Substitutions in a minibinder designed against acylphosphatase

The target was acylphosphatase from Lacticaseibacillus.

Target sequence: MAEEALKIRVTGRVQGVGFRWSTKAVADQLHIRGDVANQADGSVIIHAVADHAAMTAFAQTIKQGPNKFVQVSTYEATPLASTPKYDGFAVVG

Starting binder sequence: MTVQEIKVELIKILIKYRSIPEEEIRELEDVLKKIEESGLDLSAVVTVLRYAIEDFKKRGPSYKESQDFLGDLIFMLKHS

Folding the sequences together gives this model.
């Protein structure tokens, strides 16, 4: 199966509410590789690599909020220009 | 153990942690066991703890990562 690689930016109530760690839990359950980091502007950036089915499930969960404290206001996904090597899914910032 | 007592334990870890990641990981495992034994319905917190502990064991968290994790976890408990 071909894998997809996405850079996902989310805004809203996404920092300080357990978003990154809940995202890691979902990613590990779905076998998504990549990372997640808070940005200085209040957004969160996710890099994700997975097959289409896993990516679709992941995106759905992120859009609705991976825990009840998260409010996602905007969701933007763009293809990664290059696919870094990831070993699992990590919170990096 | 009550939700408030769990928050206090996590705050103690947050304040005291300046040391090796292995000690922090063991303290987090102890908190996880106490939550599981409590019968409290904290499934989101339990899930986050389990996955983070497993990952920290493999690669050890940085100080900043540990602080961010504890802060987020305390927030989740505060609003549970």
């Amino acid at each position: 199966m071909a894998e997809e690689a996405l850079k996902i930016r989310v805004t809203g109530r996404v920092q300080g509410v357990g978003f990154r760690w809940s995202t890691k839990a979902v990613a590990d359950q779905l076998h998504i590789r990549g990372d997640v980091a808070n940005q200085a502007d209040g957004s969160v950036i996710i890099h994700a690599v997975a097959d289409h089915a896993a990516m679709t499930a992941f995106a759905q969960t992120i859009k609705q909020g991976p825990n009840k404290f998260v409010q996602v206001s905007t969701y933007e996904a763009t293809p990664l220009a290059s696919t870094p090597k990831y070993d699992g899914f990590a919170v990096v910032g | 153990m009550t939700v408030q007592e769990i928050k206090v334990e996590l705050i103690k870890i947050l304040i005291k942690y300046r040391s090796i990641p292995e000690e922090e990981i063991r303290e987090l495992e102890d908190v996880l066991k106490k939550i599981e034994e409590s019968g409290l319905d904290l499934s989101a917190v339990v899930t986050v703890l389990r996955y983070a502990i497993e990952d920290f064991k493999k690669r050890g968290p940085s100080y900043k990562e540990s602080q961010d994790f504890l802060g987020d976890l305390i927030f989740m408990l505060k609003h549970s």

All structures and binding effects described here were predicted by computer, and none was measured.

When E36L, S66M and K78E were introduced into the starting binder, our initial reference, predicted binding declined. None of these residues, on helices 2 and 4, had made steady contact with the target, and the candidate could not be placed reliably, so the contacts offered no explanation.

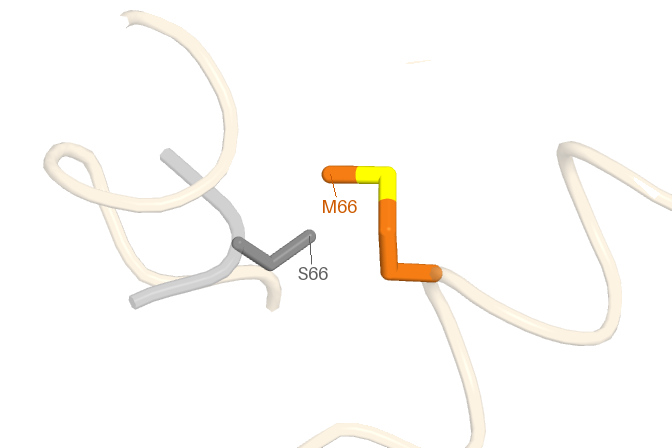
S66M is shown with the old side chain gray and the new one orange; target residues, blue in these close-ups, are here too distant to appear. Throughout, dashed lines are the polar contacts of just the one model drawn; the text follows the consensus of the predictions, so the two can differ.

By the model's reckoning, the F75L and M76F candidate was a weaker binder than the reference. On helix 4, F75 had rested against the target's G16, V17 and F69, and M76 against its G18 and F69. The new arrangement was uncertain, but both replacements were hydrophobic, suggesting that shape mattered on this patch as well as greasiness.

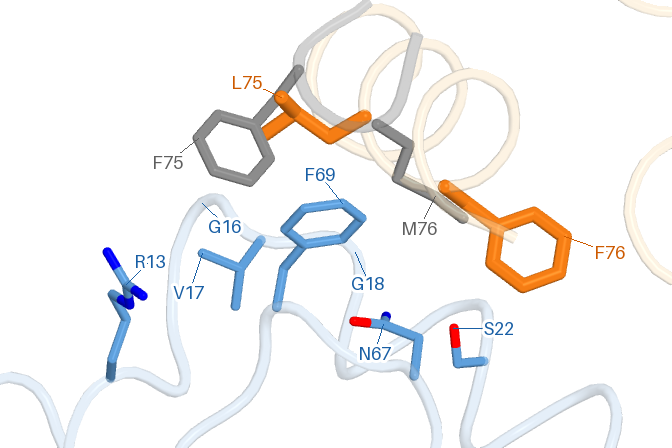
F75L and M76F are shown near target residues G16, V17, G18 and F69.

Within the binder, V48Y and D72A together decreased predicted affinity. V48, on helix 3, had touched the target's W21 and S22, while D72, on helix 4, had lain against its G16, G18 and W21 and formed a salt bridge with its R20. No trustworthy complex emerged, though alanine could not have kept that bridge and tyrosine may have been too bulky.

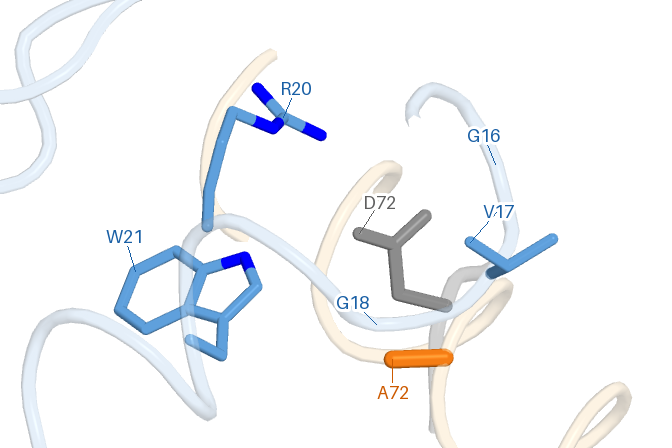
D72A is overlaid on the reference beside target residues G16, G18, R20 and W21.

With S19A, V46I and K78E in place, modelled binding fell below that of the reference. The original residues, in a loop and on helices 3 and 4, had no consistent partners on the target. The candidate's placement was doubtful too, leaving the loss unexplained.

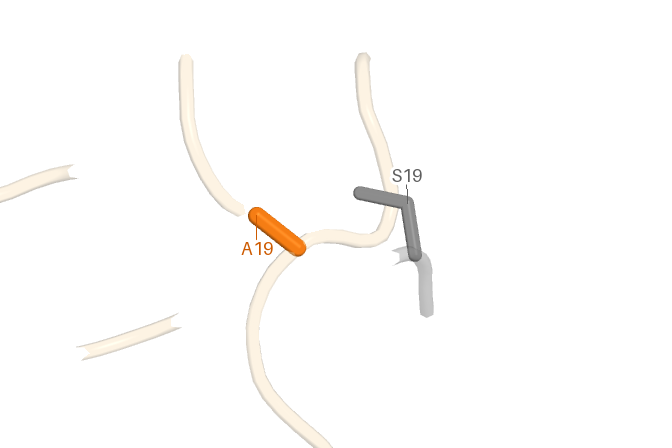
S19A is overlaid on the reference, with no target residue near enough to draw.

The model judged the V48A, D68L and D72E candidate a weaker binder than the reference and gave it no dependable position on the target. Both helix 4 aspartates had formed salt bridges with the target's R20. Leucine removed one charge, glutamate put the other on a longer arm, and alanine offered less surface to the target's W21 and S22. Any of these could have contributed.

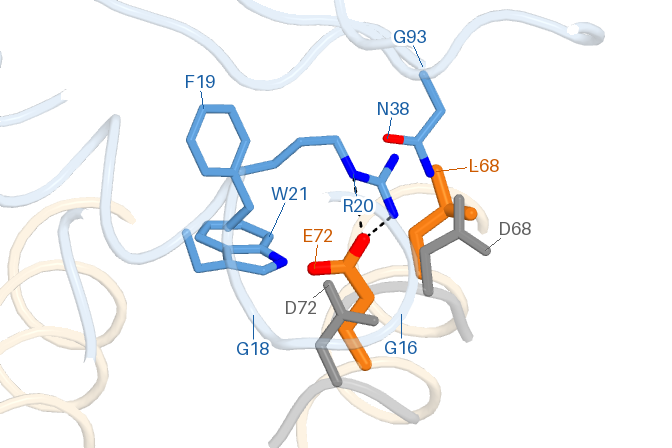
D68L and D72E are shown with target residues G16, G18, R20 and W21.

Pairing F69Y with D72S lowered the binder's computed affinity. The binder's own F69, on helix 4, had leaned on the target's W21. Tyrosine added a hydroxyl to that nonpolar contact, and serine gave up the charge facing the target's R20. Either was a plausible cost, although the new contacts could not be established.

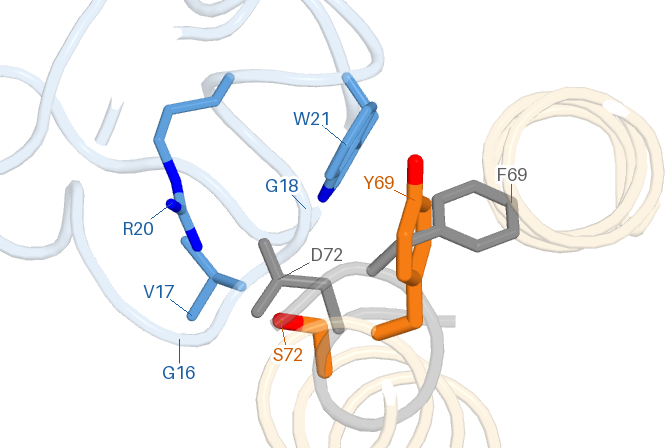
F69Y and D72S are shown with target residues G16, G18, R20 and W21.

When E65L, D68E and F75I went into helix 4 of the reference, predicted binding weakened. The original side chains had met the target at W21, at R20 and at the G16, V17 and F69 patch, respectively. The complex was poorly defined, but as with F75L, trading a flat ring for an aliphatic side chain may have loosened the packing.

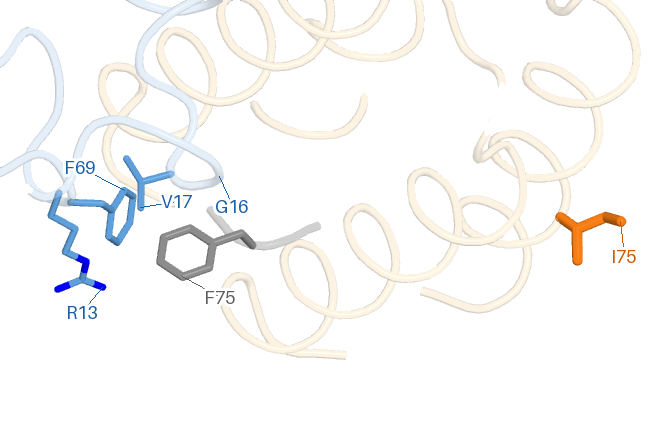
F75I is overlaid on the reference near target residues R13, G16, V17 and F69.

The Y51R and D68W candidate was expected to bind less well than the reference. Y51, on helix 3, had covered the target's A25, D28 and Q29. Arginine might in principle have paired with that aspartate, but no reliable structure supported the idea. Losing the tyrosine ring, or the bridge from D68 to the target's R20, could have accounted for the decline.

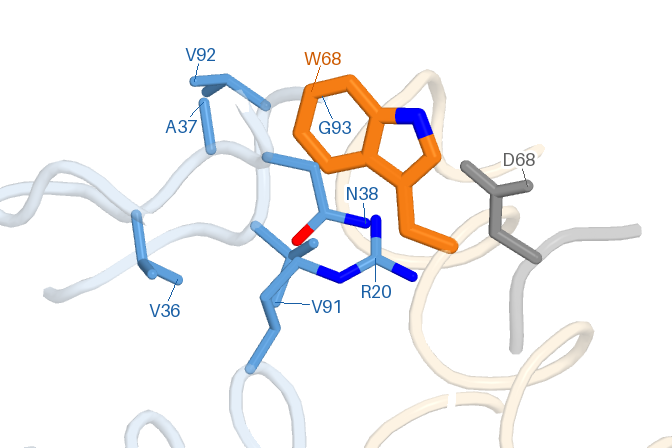
D68W is overlaid on the reference near target residues R20, N38, V91 and G93.

Together, V48R, F56V and D68E reduced the binder's predicted affinity and left its orientation unsettled. V48 and F56, both on helix 3, had contacted the target's W21. A long charged side chain and a smaller hydrophobic one probably suited that indole less well, while the longer acid may have met the target's R20 differently.

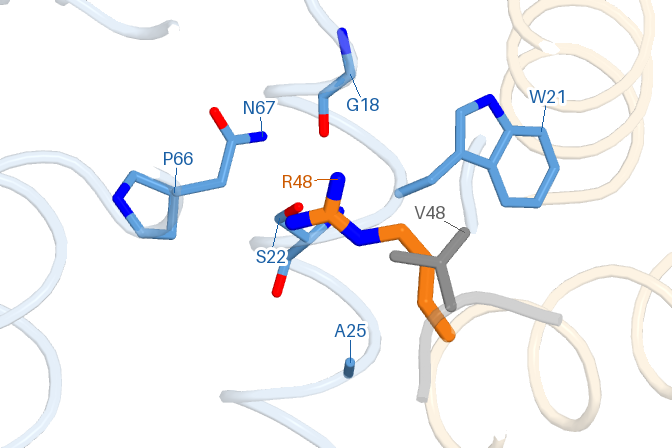
V48R is overlaid on the reference beside target residues G18, W21, S22 and A25.

When I15K, F69L and F75Y were introduced, predicted binding improved greatly, and this candidate became the reference. Position 15, on helix 1, made no steady target contact before or after. L69 kept the packing against the target's W21, and Y75 stayed on the target's V17 and F69 while leaving its G16.

Unchanged residues shifted too. The binder's D72 lost its contact with target W21 but gained a hydrogen bond to the backbone of target G18. The binder's D55 now touched target W21, and its Y51 exchanged target Q29 for K24. I read this as a modest reseating of the two helices, which could not be credited to any single substitution.

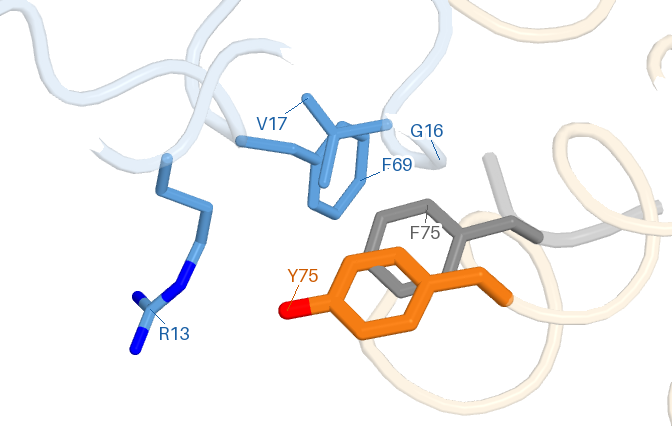
F75Y is shown with target residues R13, G16, V17 and F69.

By the model's estimate, the A52L and E65F candidate was a far weaker binder than the new reference. A52, on helix 3, had sat directly against the target's W21, whereas E65 had only grazed its V91. With no credible complex to inspect, I could only infer that the added bulk crowded the tryptophan.

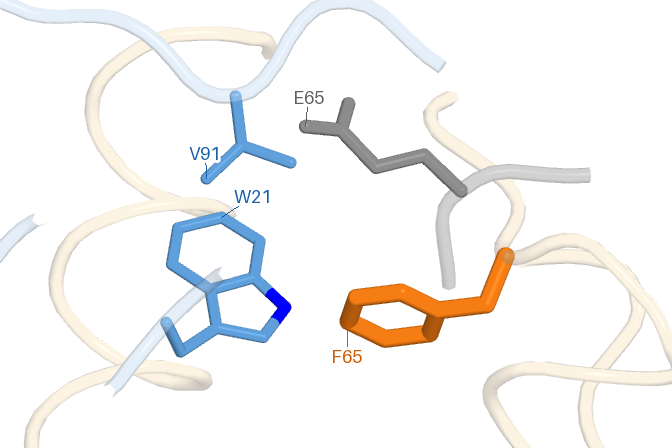
E65F is overlaid on the reference near target residues W21 and V91.

Within helix 4, E65W and M76Y sharply decreased computed affinity, and the binding geometry became uncertain. E65 had made little contact, but M76 had nestled against the target's V17 and F69. As with M76F, a rigid ring may have fitted worse than flexible methionine, though the large tryptophan could equally have interfered.

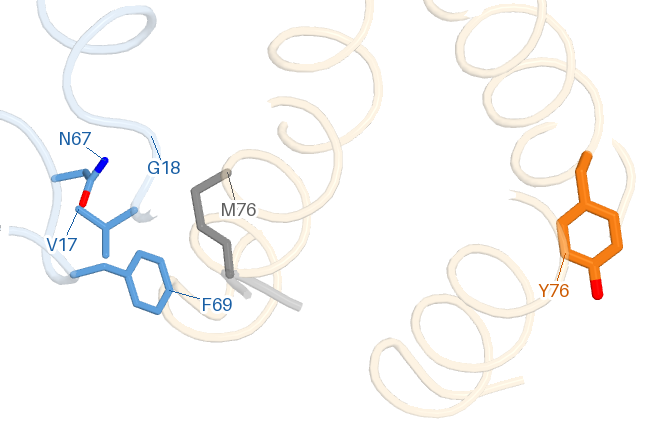
M76Y is overlaid on the reference beside target residues V17, G18, N67 and F69.

Once E65K and L69I were added to the reference, modelled binding dropped steeply. L69 had touched the target's W21, and isoleucine, which branches closer to the backbone, may have fitted there poorly. Lysine also reversed a charge at the edge of the interface, near the target's V91. The prediction was too ambiguous to show what either side chain did.

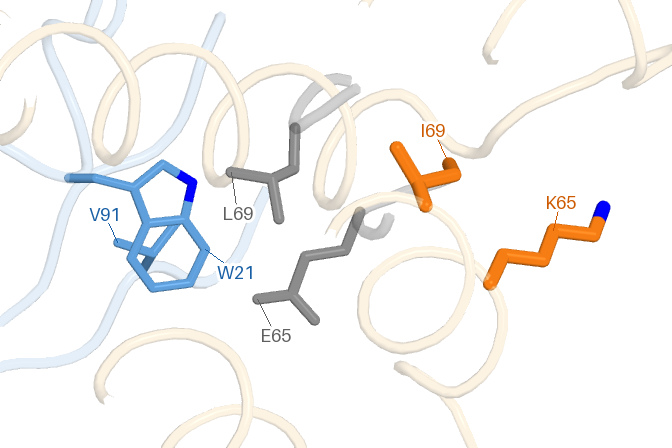
E65K and L69I are overlaid on the reference near target residues W21 and V91.

The model rated the R59K and I74L candidate a far stronger binder than the reference, and both substitutions were carried forward. On helix 3, K59 made a hydrogen bond to the backbone of the target's V91, just as arginine had. Position 74, on helix 4, had no steady target contact in either form. Elsewhere, the binder's K64 came close to the target's R20, a meeting of like charges that would normally be unfavorable. The contacts therefore did not explain the gain, although leucine's greater preference for helices might have helped.

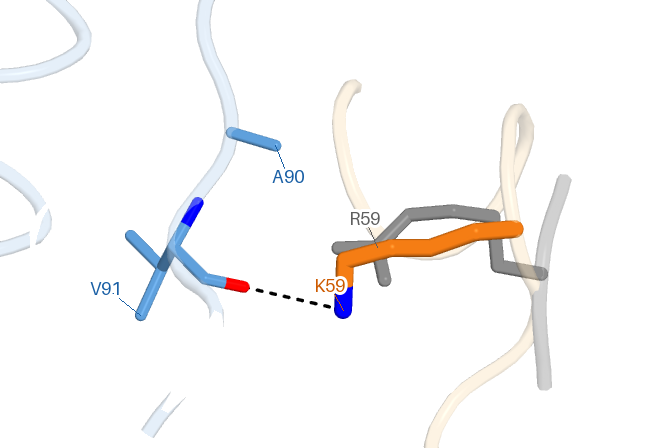
R59K is shown with target residues A90 and V91.

In combination, I6L, Y51E and Y75F greatly reduced predicted affinity relative to this reference. I6, on helix 1, had no regular target partner. Y51 had lain across the target's K24, A25 and D28, so glutamate replaced a broad ring with an acid near another acid. Y75 had by now acquired a hydrogen bond to the target's R13, which phenylalanine's side chain could not make. Both losses seemed plausible causes, but the candidate could not be positioned with confidence.

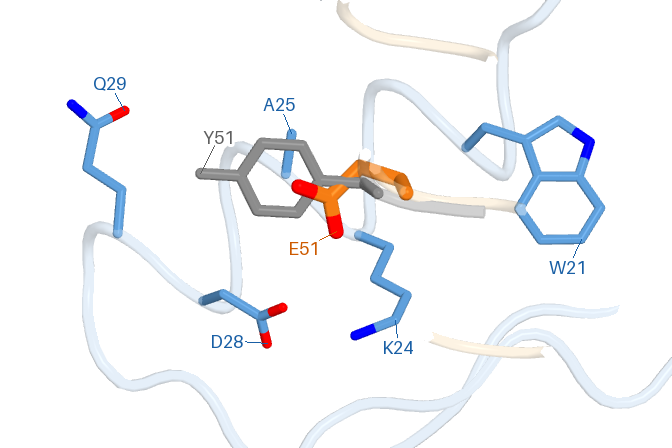
Y51E is shown with target residues W21, K24, A25, D28 and Q29.

When Y17K, K34R and E36L were introduced into the reference, predicted binding declined steeply. These loop and helix 2 positions made no steady contact with the target before or after. Even so, the binder's D55 lost its salt bridge to target K24, while its Y75 gained packing against target R13. The effect was presumably indirect, and the broken bridge may have been part of it.

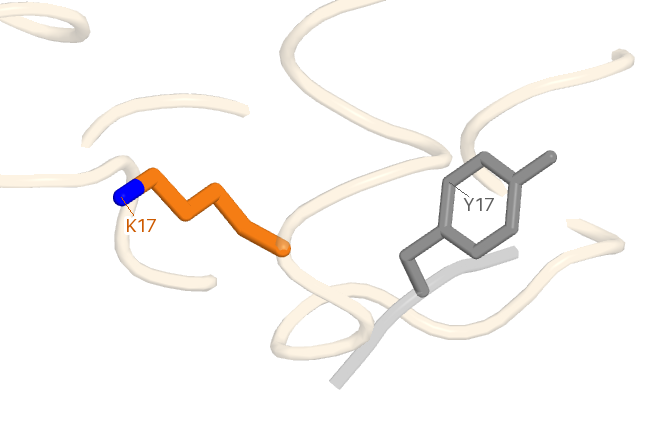
Y17K is shown with the old binder laid onto the new structure and no target residue close enough to draw.

In the model's assessment, the K58T, D68E and D72K candidate was a much weaker binder than the reference, with no well-defined way of sitting on the target. K58, on helix 3, had held the target's D87 through a salt bridge and a backbone hydrogen bond. D68 and D72 had both paired with the target's R20, and D72 had also bonded to the backbone of its G18. Threonine removed one charge pair and lysine put a positive charge where an acid had faced arginine, so disrupted electrostatics seemed a likely cause.

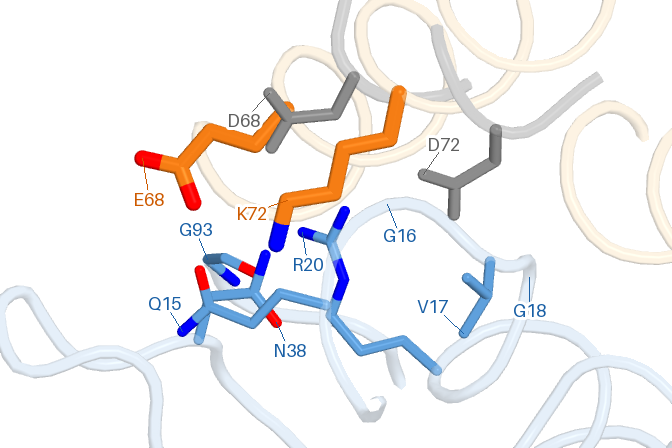
D68E and D72K are overlaid on the reference near target residues G16, G18, R20 and N38.

The best design overall carried I15K, R59K, F69L, I74L and F75Y. It was predicted to bind far better than the starting binder, through a confidently modelled interface.

Final binder sequence: MTVQEIKVELIKILKKYRSIPEEEIRELEDVLKKIEESGLDLSAVVTVLRYAIEDFKKKGPSYKESQDLLGDLLYMLKHS

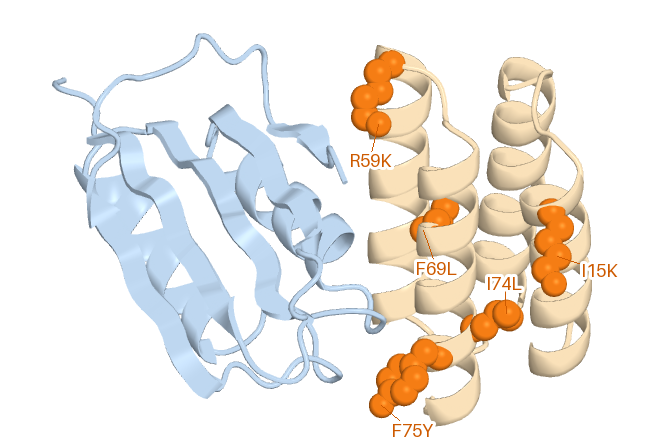
The whole final complex is shown with the target pale blue, the binder pale orange and the substituted side chains as orange spheres.

The predictions favored a binder whose helices 3 and 4 surrounded the target's W21 with closely fitted nonpolar side chains: valine at 48, a small alanine at 52, phenylalanine at 56 and leucine at 69. The binder's A44, Y75, M76 and H79 covered the target's F69, with tyrosine at 75 supplying both a ring for packing and a hydrogen bond to target R13. Another tyrosine, at 51, lay along the target helix bearing K24, A25 and D28.

Around this packing, the favored design had aspartates at 68 and 72 for target R20, aspartate at 55 for target K24, lysine at 58 for target D87 and a hydrogen bond donor at 59 for the backbone of target V91. The predictions argued against replacing the aspartates at 68 and 72, even with glutamate, and against a charge at 48 or 51, extra bulk at 52 or 65, an aliphatic residue at 75 or a ring at 76. Because every candidate combined substitutions, these preferences remained inferences, and even changes away from the interface could not be assumed harmless.